Target, a LIM zinc-binding domain-containing protein from Bacillales: MDVNKKWLSIPKEFRSQLRKNVFCTKCKDAVTIESFTIEDHQFGIVLHGKCQQCGHEVARVVEAE

Starting nanobody, numbered sequentially along its chain: EVQLVESGGGLVQPGGSLRLSCAASGRTIDTFSMAWYRQAPGKGRELVAGIDIFALPIYADSVKGRFTISRDNAKNTLYLQMNSLRPEDTAVYYCVAKEGRGDTVVFHRSGKDGYWGQGTLVTVSS

Predicted complex (target, then binder):
Amino acid sequence: MDVNKKWLSIPKEFRSQLRKNVFCTKCKDAVTIESFTIEDHQFGIVLHGKCQQCGHEVARVVEAE
Amino acid sequence: EVQLVESGGGLVQPGGSLRLSCAASGRTIDTFSMAWYRQAPGKGRELVAGIDIFALPIYADSVKGRFTISRDNAKNTLYLQMNSLRPEDTAVYYCVAKEGRGDTVVFHRSGKDGYWGQGTLVTVSS
């Protein structure tokens, strides 16, 4: 299954929360990931993008079927 | 190598509150993403709430604003505070833990790669 299908298989309610629930080590807080790409992961995906507040690179690992 | 034991379930009237606990043993949970799933009679398991190693939570829309997931790594325990309970919250509640890389949040419909507790029954009935 391609990575876009894996992402879209997650219900929209959780997808919106996952985008806003990304830890930024520079801000030391949860931030929204922006301009993200989706990459394959062994049991899911990784969102790679930038912190909306400071622009620091951030990632969120999401394990899904 | 991780055992999870849920407790705190019981019979409660609509509008009431319960606090579920999930005690972990074998290993500390500080590197584990954790979640609560529930299974109502005749239905499949559904994700209720999840929490990552940074204590960042997610919630199903059906419980958002009423339930609060939290973790206490010093006590090696995961919690679910359930307020404003409704009859449709009646289910067996399961604790799930998965060791992940950094800020992993576990979202598994089946949960097959995690450690599972045996569940605790919550019944909401007038």

All structures and binding effects described here were computed, not measured.

## Round 1: H108P

H108P placed a proline in the binder's CDR3. The starting design, which served as the first template, could not be placed reliably on the target, so the histidine had no assignable contacts. The mutation was predicted to be deleterious and was dropped. The variant's position was also uncertain, leaving no structural explanation.

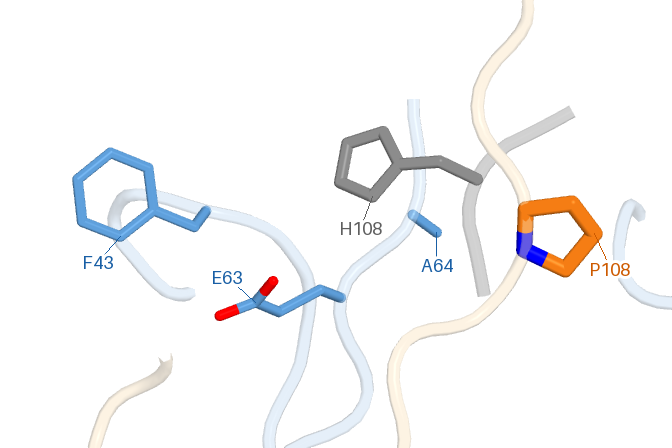
H108P near target F43, E63 and A64, with the old side chain in gray, the new one in orange and target residues in blue. Each close-up shows one of several predicted models, with close polar atoms joined by dashes; the text follows the consensus of the predictions, so the two can differ.

## Round 2: I58S, F107W, R109M

I58S in CDR2 was combined with F107W and R109M in CDR3, all at positions whose partners were unknown. The variant was a poorer predicted binder than the template and was set aside. It had no dependable binding mode either, so the loss could not be traced.

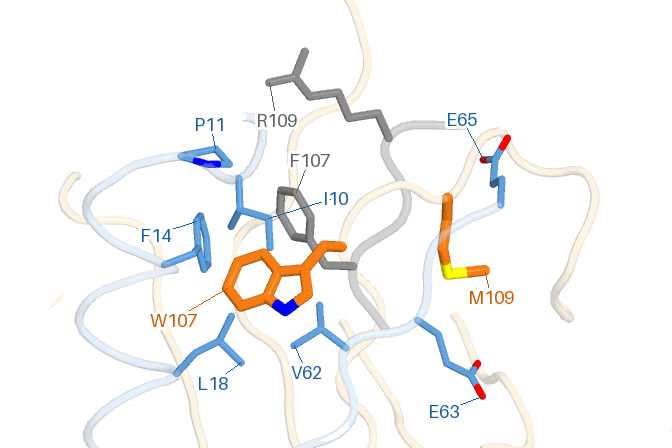
F107W and R109M with target I10, P11, F14, L18, V62, E63 and E65.

## Round 3: D103Q

D103Q replaced a CDR3 aspartate, whose contacts were unresolved, with a longer, uncharged amide. This was expected to enhance affinity, and the variant became the template. The complex could now be modelled with confidence, with Q103 grazing target F23, A59, R60 and V61. A neutral side chain was probably easier than a carboxylate to bury against this partly hydrophobic patch.

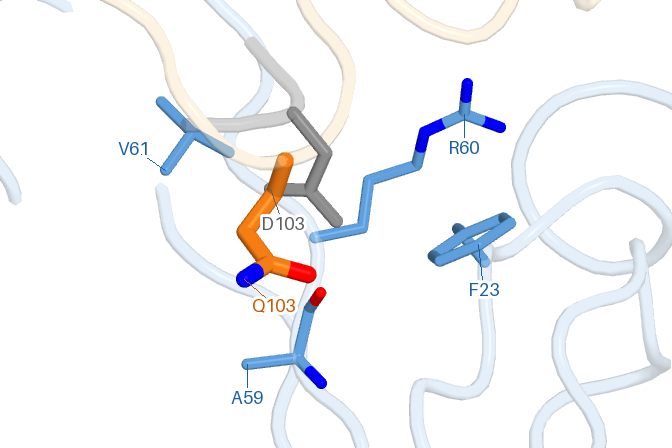
D103Q beside target F23, A59, R60 and V61.

## Round 4: F107R

F107R put a positive charge in place of a CDR3 ring that only brushed target E63. The change was predicted to be harmful, and F107 stayed. Although arginine can pair with glutamate, the model no longer settled on a binding mode. The ring's faint contact did not explain this.

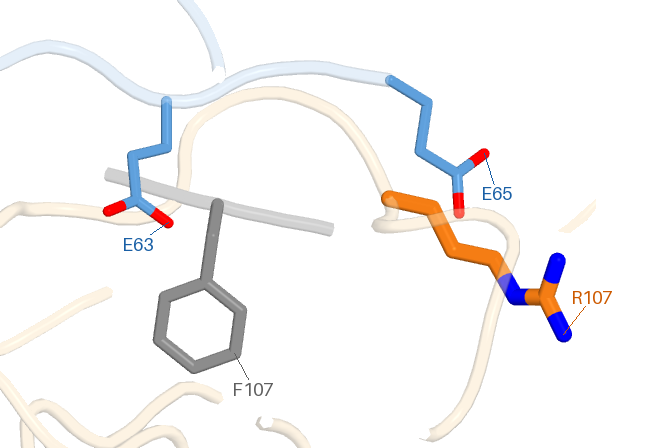
F107R laid onto the template's pose, with target E63 and E65.

## Round 5: K98R

K98 in CDR3 lay against target E63 and formed a salt bridge with it. K98R was predicted to be neutral and was not adopted. Arginine made the same contacts, suggesting that either positive side chain could serve.

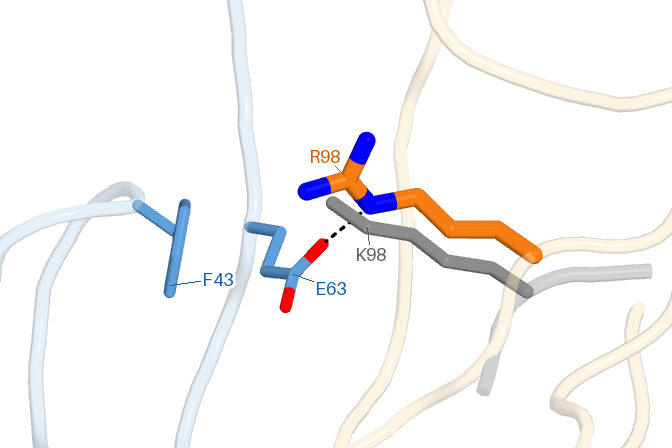
K98R next to target F43 and E63.

## Round 6: R101P

R101P removed a CDR3 arginine in marginal contact with target V61 and E63. It was expected neither to help nor to hurt, so the template stood. Proline skimmed the same residues, which implied that the arginine's charge and length brought little net benefit.

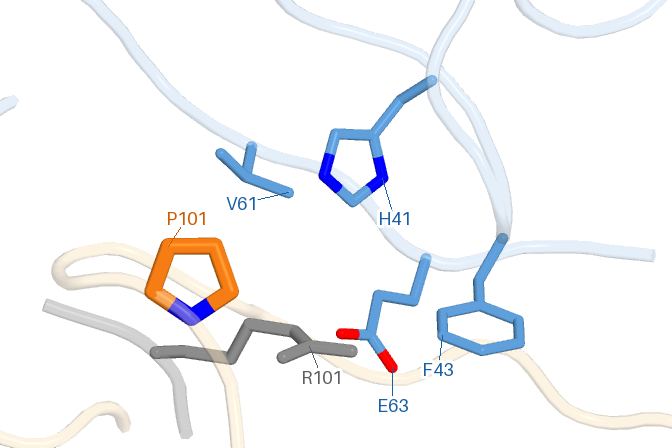
R101P with target H41, F43, V61 and E63.

## Round 7: I58E, K98A, D113S

I58E altered a CDR2 residue resting on target F14 and Q17. In CDR3, K98A removed the salt-bridge partner of target E63, and D113S changed a residue at the edge of target F43. Together they were expected to reduce affinity sharply and were discarded. No reliable complex emerged. Putting a charge on a hydrophobic surface and losing the ion pair were both plausible causes, but neither was tested alone.

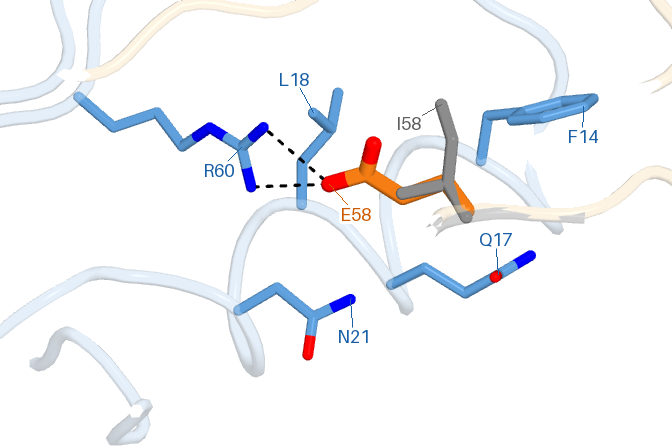
I58E among target F14, Q17, L18, N21 and R60.

## Round 8: R101V

R101V substituted a small branched residue for the arginine that lightly met target V61 and E63. It was predicted to be harmless but offered no gain, and R101 remained. Valine kept only a glancing contact with target V61, again suggesting a peripheral position.

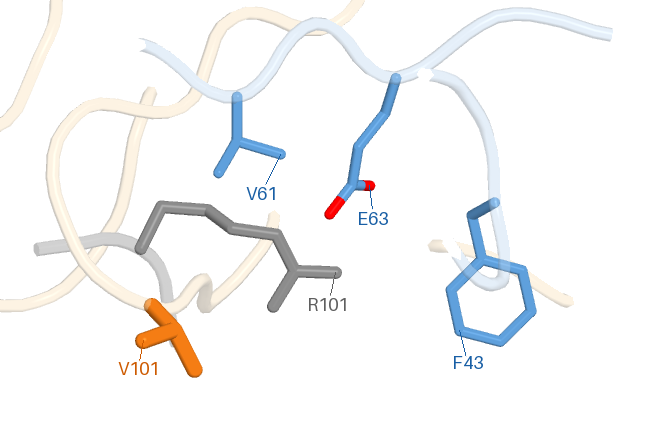
R101V near target F43, V61 and E63.

## Round 9: Q103T, H108S, R109A

Q103T, H108S and R109A shortened three CDR3 side chains. Q103 had grazed target F23, A59, R60 and V61, while H108 lay against target E65 and the R109 backbone hydrogen-bonded to it. The combination was expected to hurt and was not kept.

S108 and the A109 backbone both bonded to target E65, but T103 brushed only target R60 and V61, and binder L56 lost its packing against target F23. Looser contact around that ring may have been the cost.

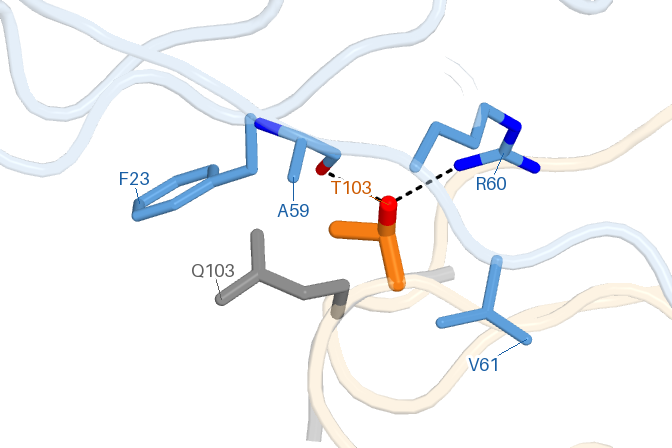
Q103T beside target F23, A59, R60 and V61.

## Round 10: R101T, V106I, D113L

R101T, V106I and D113L changed CDR3 residues with only faint contacts: R101 with target V61 and E63, V106 with target E63, and D113 with target F43. The result was a better predicted binder, and all three mutations entered the template.

L113 now packed against target F43, whereas T101 merely skimmed target H41 and V61, and I106 target E63. Binder L56 also reached target V22, V105 met target R60, and H108 hydrogen-bonded to target E63. Leucine suits an aromatic neighbour better than aspartate does, a plausible contribution that this round did not isolate.

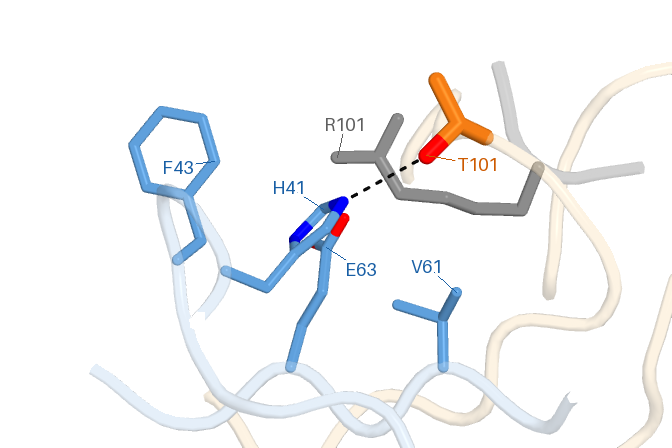
R101T with target H41, F43, V61 and E63.

## Round 11: F54L, L56N, Q103L

F54L and L56N in CDR2 and Q103L in CDR3 all changed residues touching target F23. L56 also covered target N21, V22 and A30, while Q103 lay against target V22 and hydrogen-bonded to the backbone of target F23 and V61. The set was predicted to be strongly deleterious and was rejected. The binder could no longer be placed with confidence, perhaps because both packing and polar contacts around one patch were disturbed.

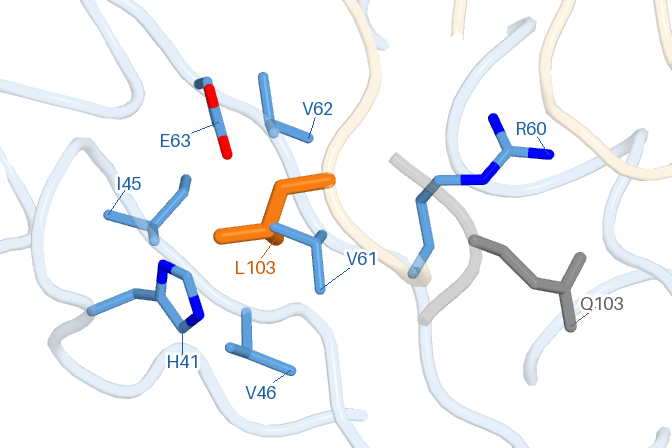
Q103L laid onto the template's pose, with target H41, I45, V46 and R60 to E63.

## Round 12: Q103P, F107I, H108S

Q103P, F107I and H108S all fell in CDR3. Q103 had engaged target V22, F23 and V61, and F107 had nestled among target I10, F14, L18, V62 and A64. H108 had lain along target E63 to E65, hydrogen-bonding to the first. The predicted effect was neutral, and the template was retained.

P103 packed against target A59, I107 against only target I10 and V62, and S108 made little contact. The backbone bonds from positions 103 and 107 to target V61 and E63 survived, which may explain the tolerance.

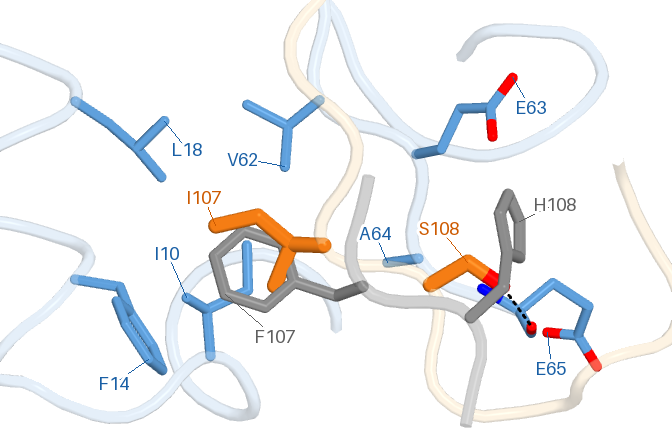
F107I and H108S with target I10, F14, L18 and V62 to E65.

## Round 13: I106V

I106V restored the starting valine at a CDR3 position where isoleucine scarcely reached target E63. It was expected to enhance affinity greatly and was carried forward.

V106 packed against target E63, and target E65 gained hydrogen bonds from binder H108 and the backbones of F107 and S110. Binder K98 lost its packing and H108 its bond at target E63, and V105 left target R60. The smaller side chain probably let CDR3 pair further along the target's terminal strand. By implication, round 10 had improved despite V106I.

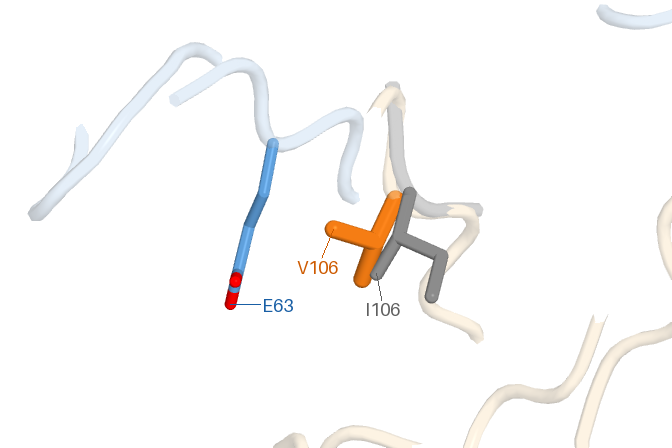
I106V beside target E63.

## Round 14: F54L, Q103T, G111A

F54L changed the CDR2 ring touching target F23. In CDR3, Q103T shortened a residue that bonded to the backbone of target N21, F23 and V61, and G111A added a methyl where the backbone bonded to target E65. This variant was a far poorer predicted binder and was dropped.

L54 still met target F23, but T103 only hydrogen-bonded to target R60 and A111 had no stable contact. Binder T104 and V105 lost contacts with target V61, and V105 with target L18, suggesting that CDR3 had partly peeled away.

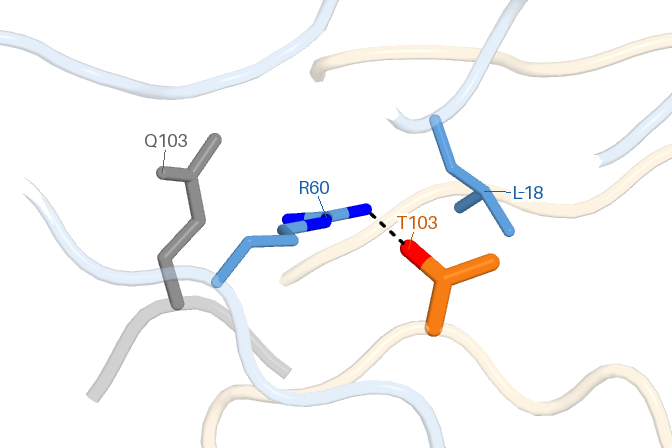
Q103T with target L18 and R60, the template laid onto the variant's pose.

## Round 15: D52G, L56H, T101A

In CDR2, D52G removed a salt bridge to target R60, and L56H replaced the leucine covering target N21, F23 and A30. T101A trimmed a CDR3 residue grazing target V61. The mutations were expected to hurt badly, and none was kept.

G52 and A101 made no lasting contact, while H56 packed only against target A30 and bonded through its backbone to target N21. Binder P57 lost its bond to target N21, and Q103 and V105 theirs to target V61. Since position 101 had tolerated other residues, the CDR2 changes were the likelier cause.

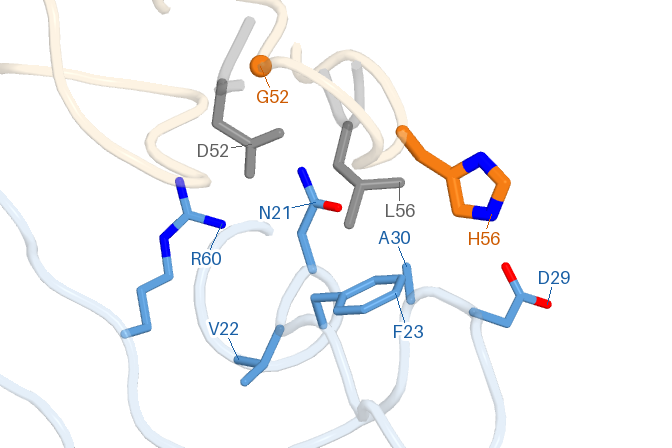
L56H and D52G with target N21, V22, F23, D29, A30 and R60.

## Round 16: F54Y, F107N, R109H

F54Y added a hydroxyl to the ring beside target F23. F107N put a small amide in the hydrophobic pocket around target F14 and V62, and R109H replaced an arginine that bonded to target S9 and lay against target E65. A large reduction in affinity was expected, so the template was unchanged.

Y54 kept its contact and H109 bonded to target E65, but N107 only brushed target P11. Binder Q103 shifted from target F23 toward target L18 and E63. Vacating the pocket may have let CDR3 slip out of register.

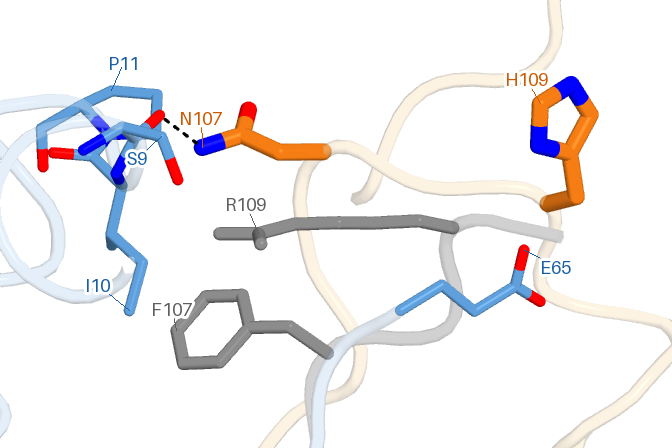
F107N and R109H with target S9, I10, P11 and E65, the template laid onto the variant's pose.

## Round 17: P57A, V105I, L113G

P57A changed a CDR2 residue whose backbone bonded to target N21. In CDR3, V105I enlarged a valine that touched target L18 and paired with the backbone of target V61 and E63, while L113G removed the side chain against target F43 and E65. The trio was predicted to be very harmful and was discarded.

A57 preserved its bond, I105 kept only the bond to target E63, and G113 had no steady partner. Binder F107 and S110 lost their backbone pairing with target E65. Crowding at 105 or lost support at 113 could have loosened the strand.

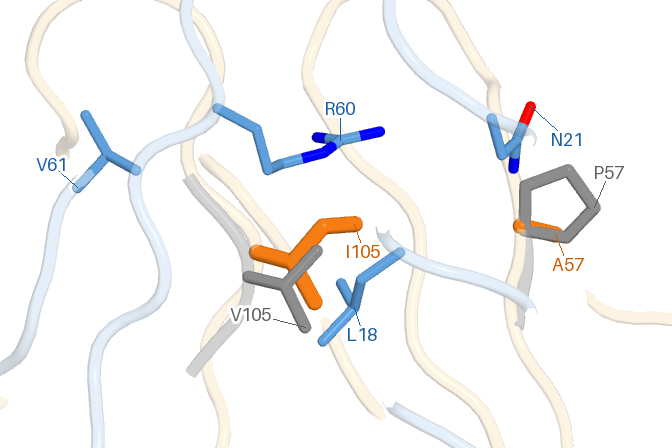
V105I and P57A near target L18, N21, R60 and V61.

## Round 18: F54M, K98L, V105T

F54M replaced the ring against target F23, K98L removed the charge paired with target E63, and V105T put a hydroxyl beside target L18. The outcome was a much poorer predicted binder, which was not retained. Its placement was too uncertain to read contacts. As in round 7, loss of the salt bridge was a candidate cause, though added polarity at 105 could also have mattered.

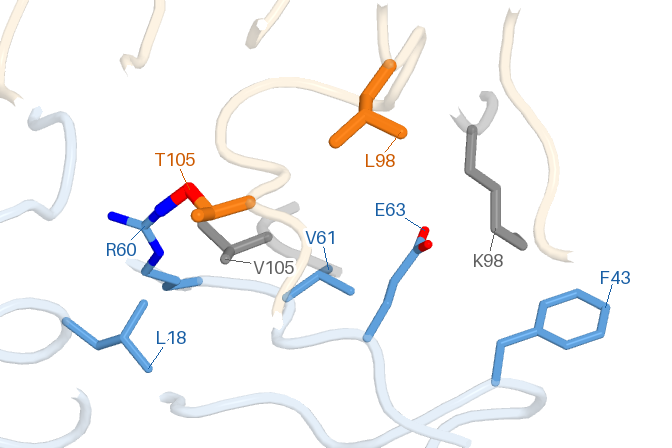
V105T and K98L with target L18, F43, R60, V61 and E63.

## Round 19: K98R, V106I, F107I

K98R and V106I changed two CDR3 partners of target E63, and F107I shrank the residue in the hydrophobic pocket. The combination was predicted to be strongly deleterious, and the template stood.

R98 held the salt bridge and reached target F43, but I106 hardly met target E63 and I107 packed only against target F14 and V62. Binder H108 and S110 lost bonds to target E65, and I58 left target F14. V106I, which reversed round 13, could have sufficed, although a cost from the others was not excluded.

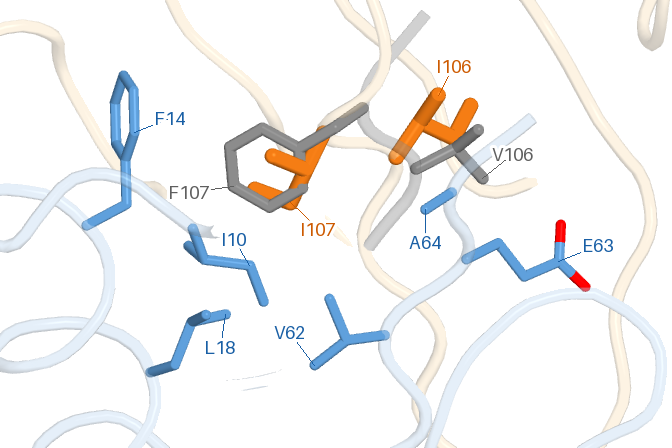
F107I and V106I with target I10, F14, L18, V62, E63 and A64.

## The final template

The best predicted binder was the round 13 variant, which carried R101T, D103Q and D113L and ranked far above the start.

Final sequence: EVQLVESGGGLVQPGGSLRLSCAASGRTIDTFSMAWYRQAPGKGRELVAGIDIFALPIYADSVKGRFTISRDNAKNTLYLQMNSLRPEDTAVYYCVAKEGTGQTVVFHRSGKLGYWGQGTLVTVSS

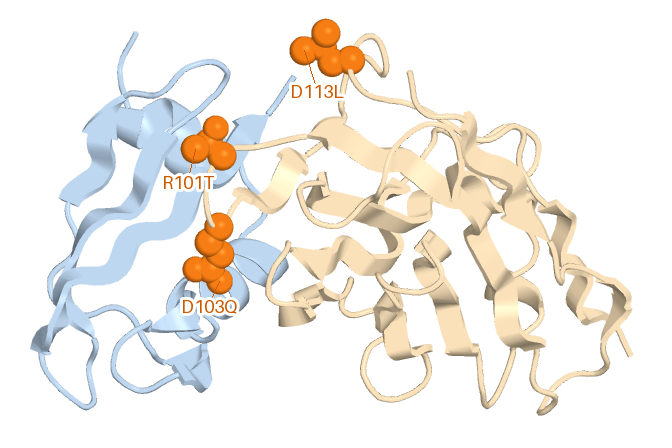
The final complex, with the target in pale blue, the binder in pale orange and the side chains of binder T101, Q103 and L113 as orange spheres.

## What the predictions favored

The predictions favored a CDR3 that paired backbone to backbone with target V61, E63 and E65. Single mutations supported glutamine over aspartate at binder position 103, valine over isoleucine at 106, and phenylalanine over arginine at 107. Lysine and arginine at 98 both paired with target E63, and position 101 was permissive.

Evidence from combined mutations was less direct. It favored hydrophobic residues at binder 107 for the pocket of target I10, F14, L18, V62 and A64, at 105 for target L18, and at 113 for target F43. In CDR2 it favored an acid at 52 opposite target R60, and nonpolar side chains at 54 and 56 around target F23 and at 58 against target F14.

The changes to avoid, by these predictions, were removing either salt bridge, putting polar or charged groups on the hydrophobic patches, and adding bulk at binder 105 or 106, where the two strands met.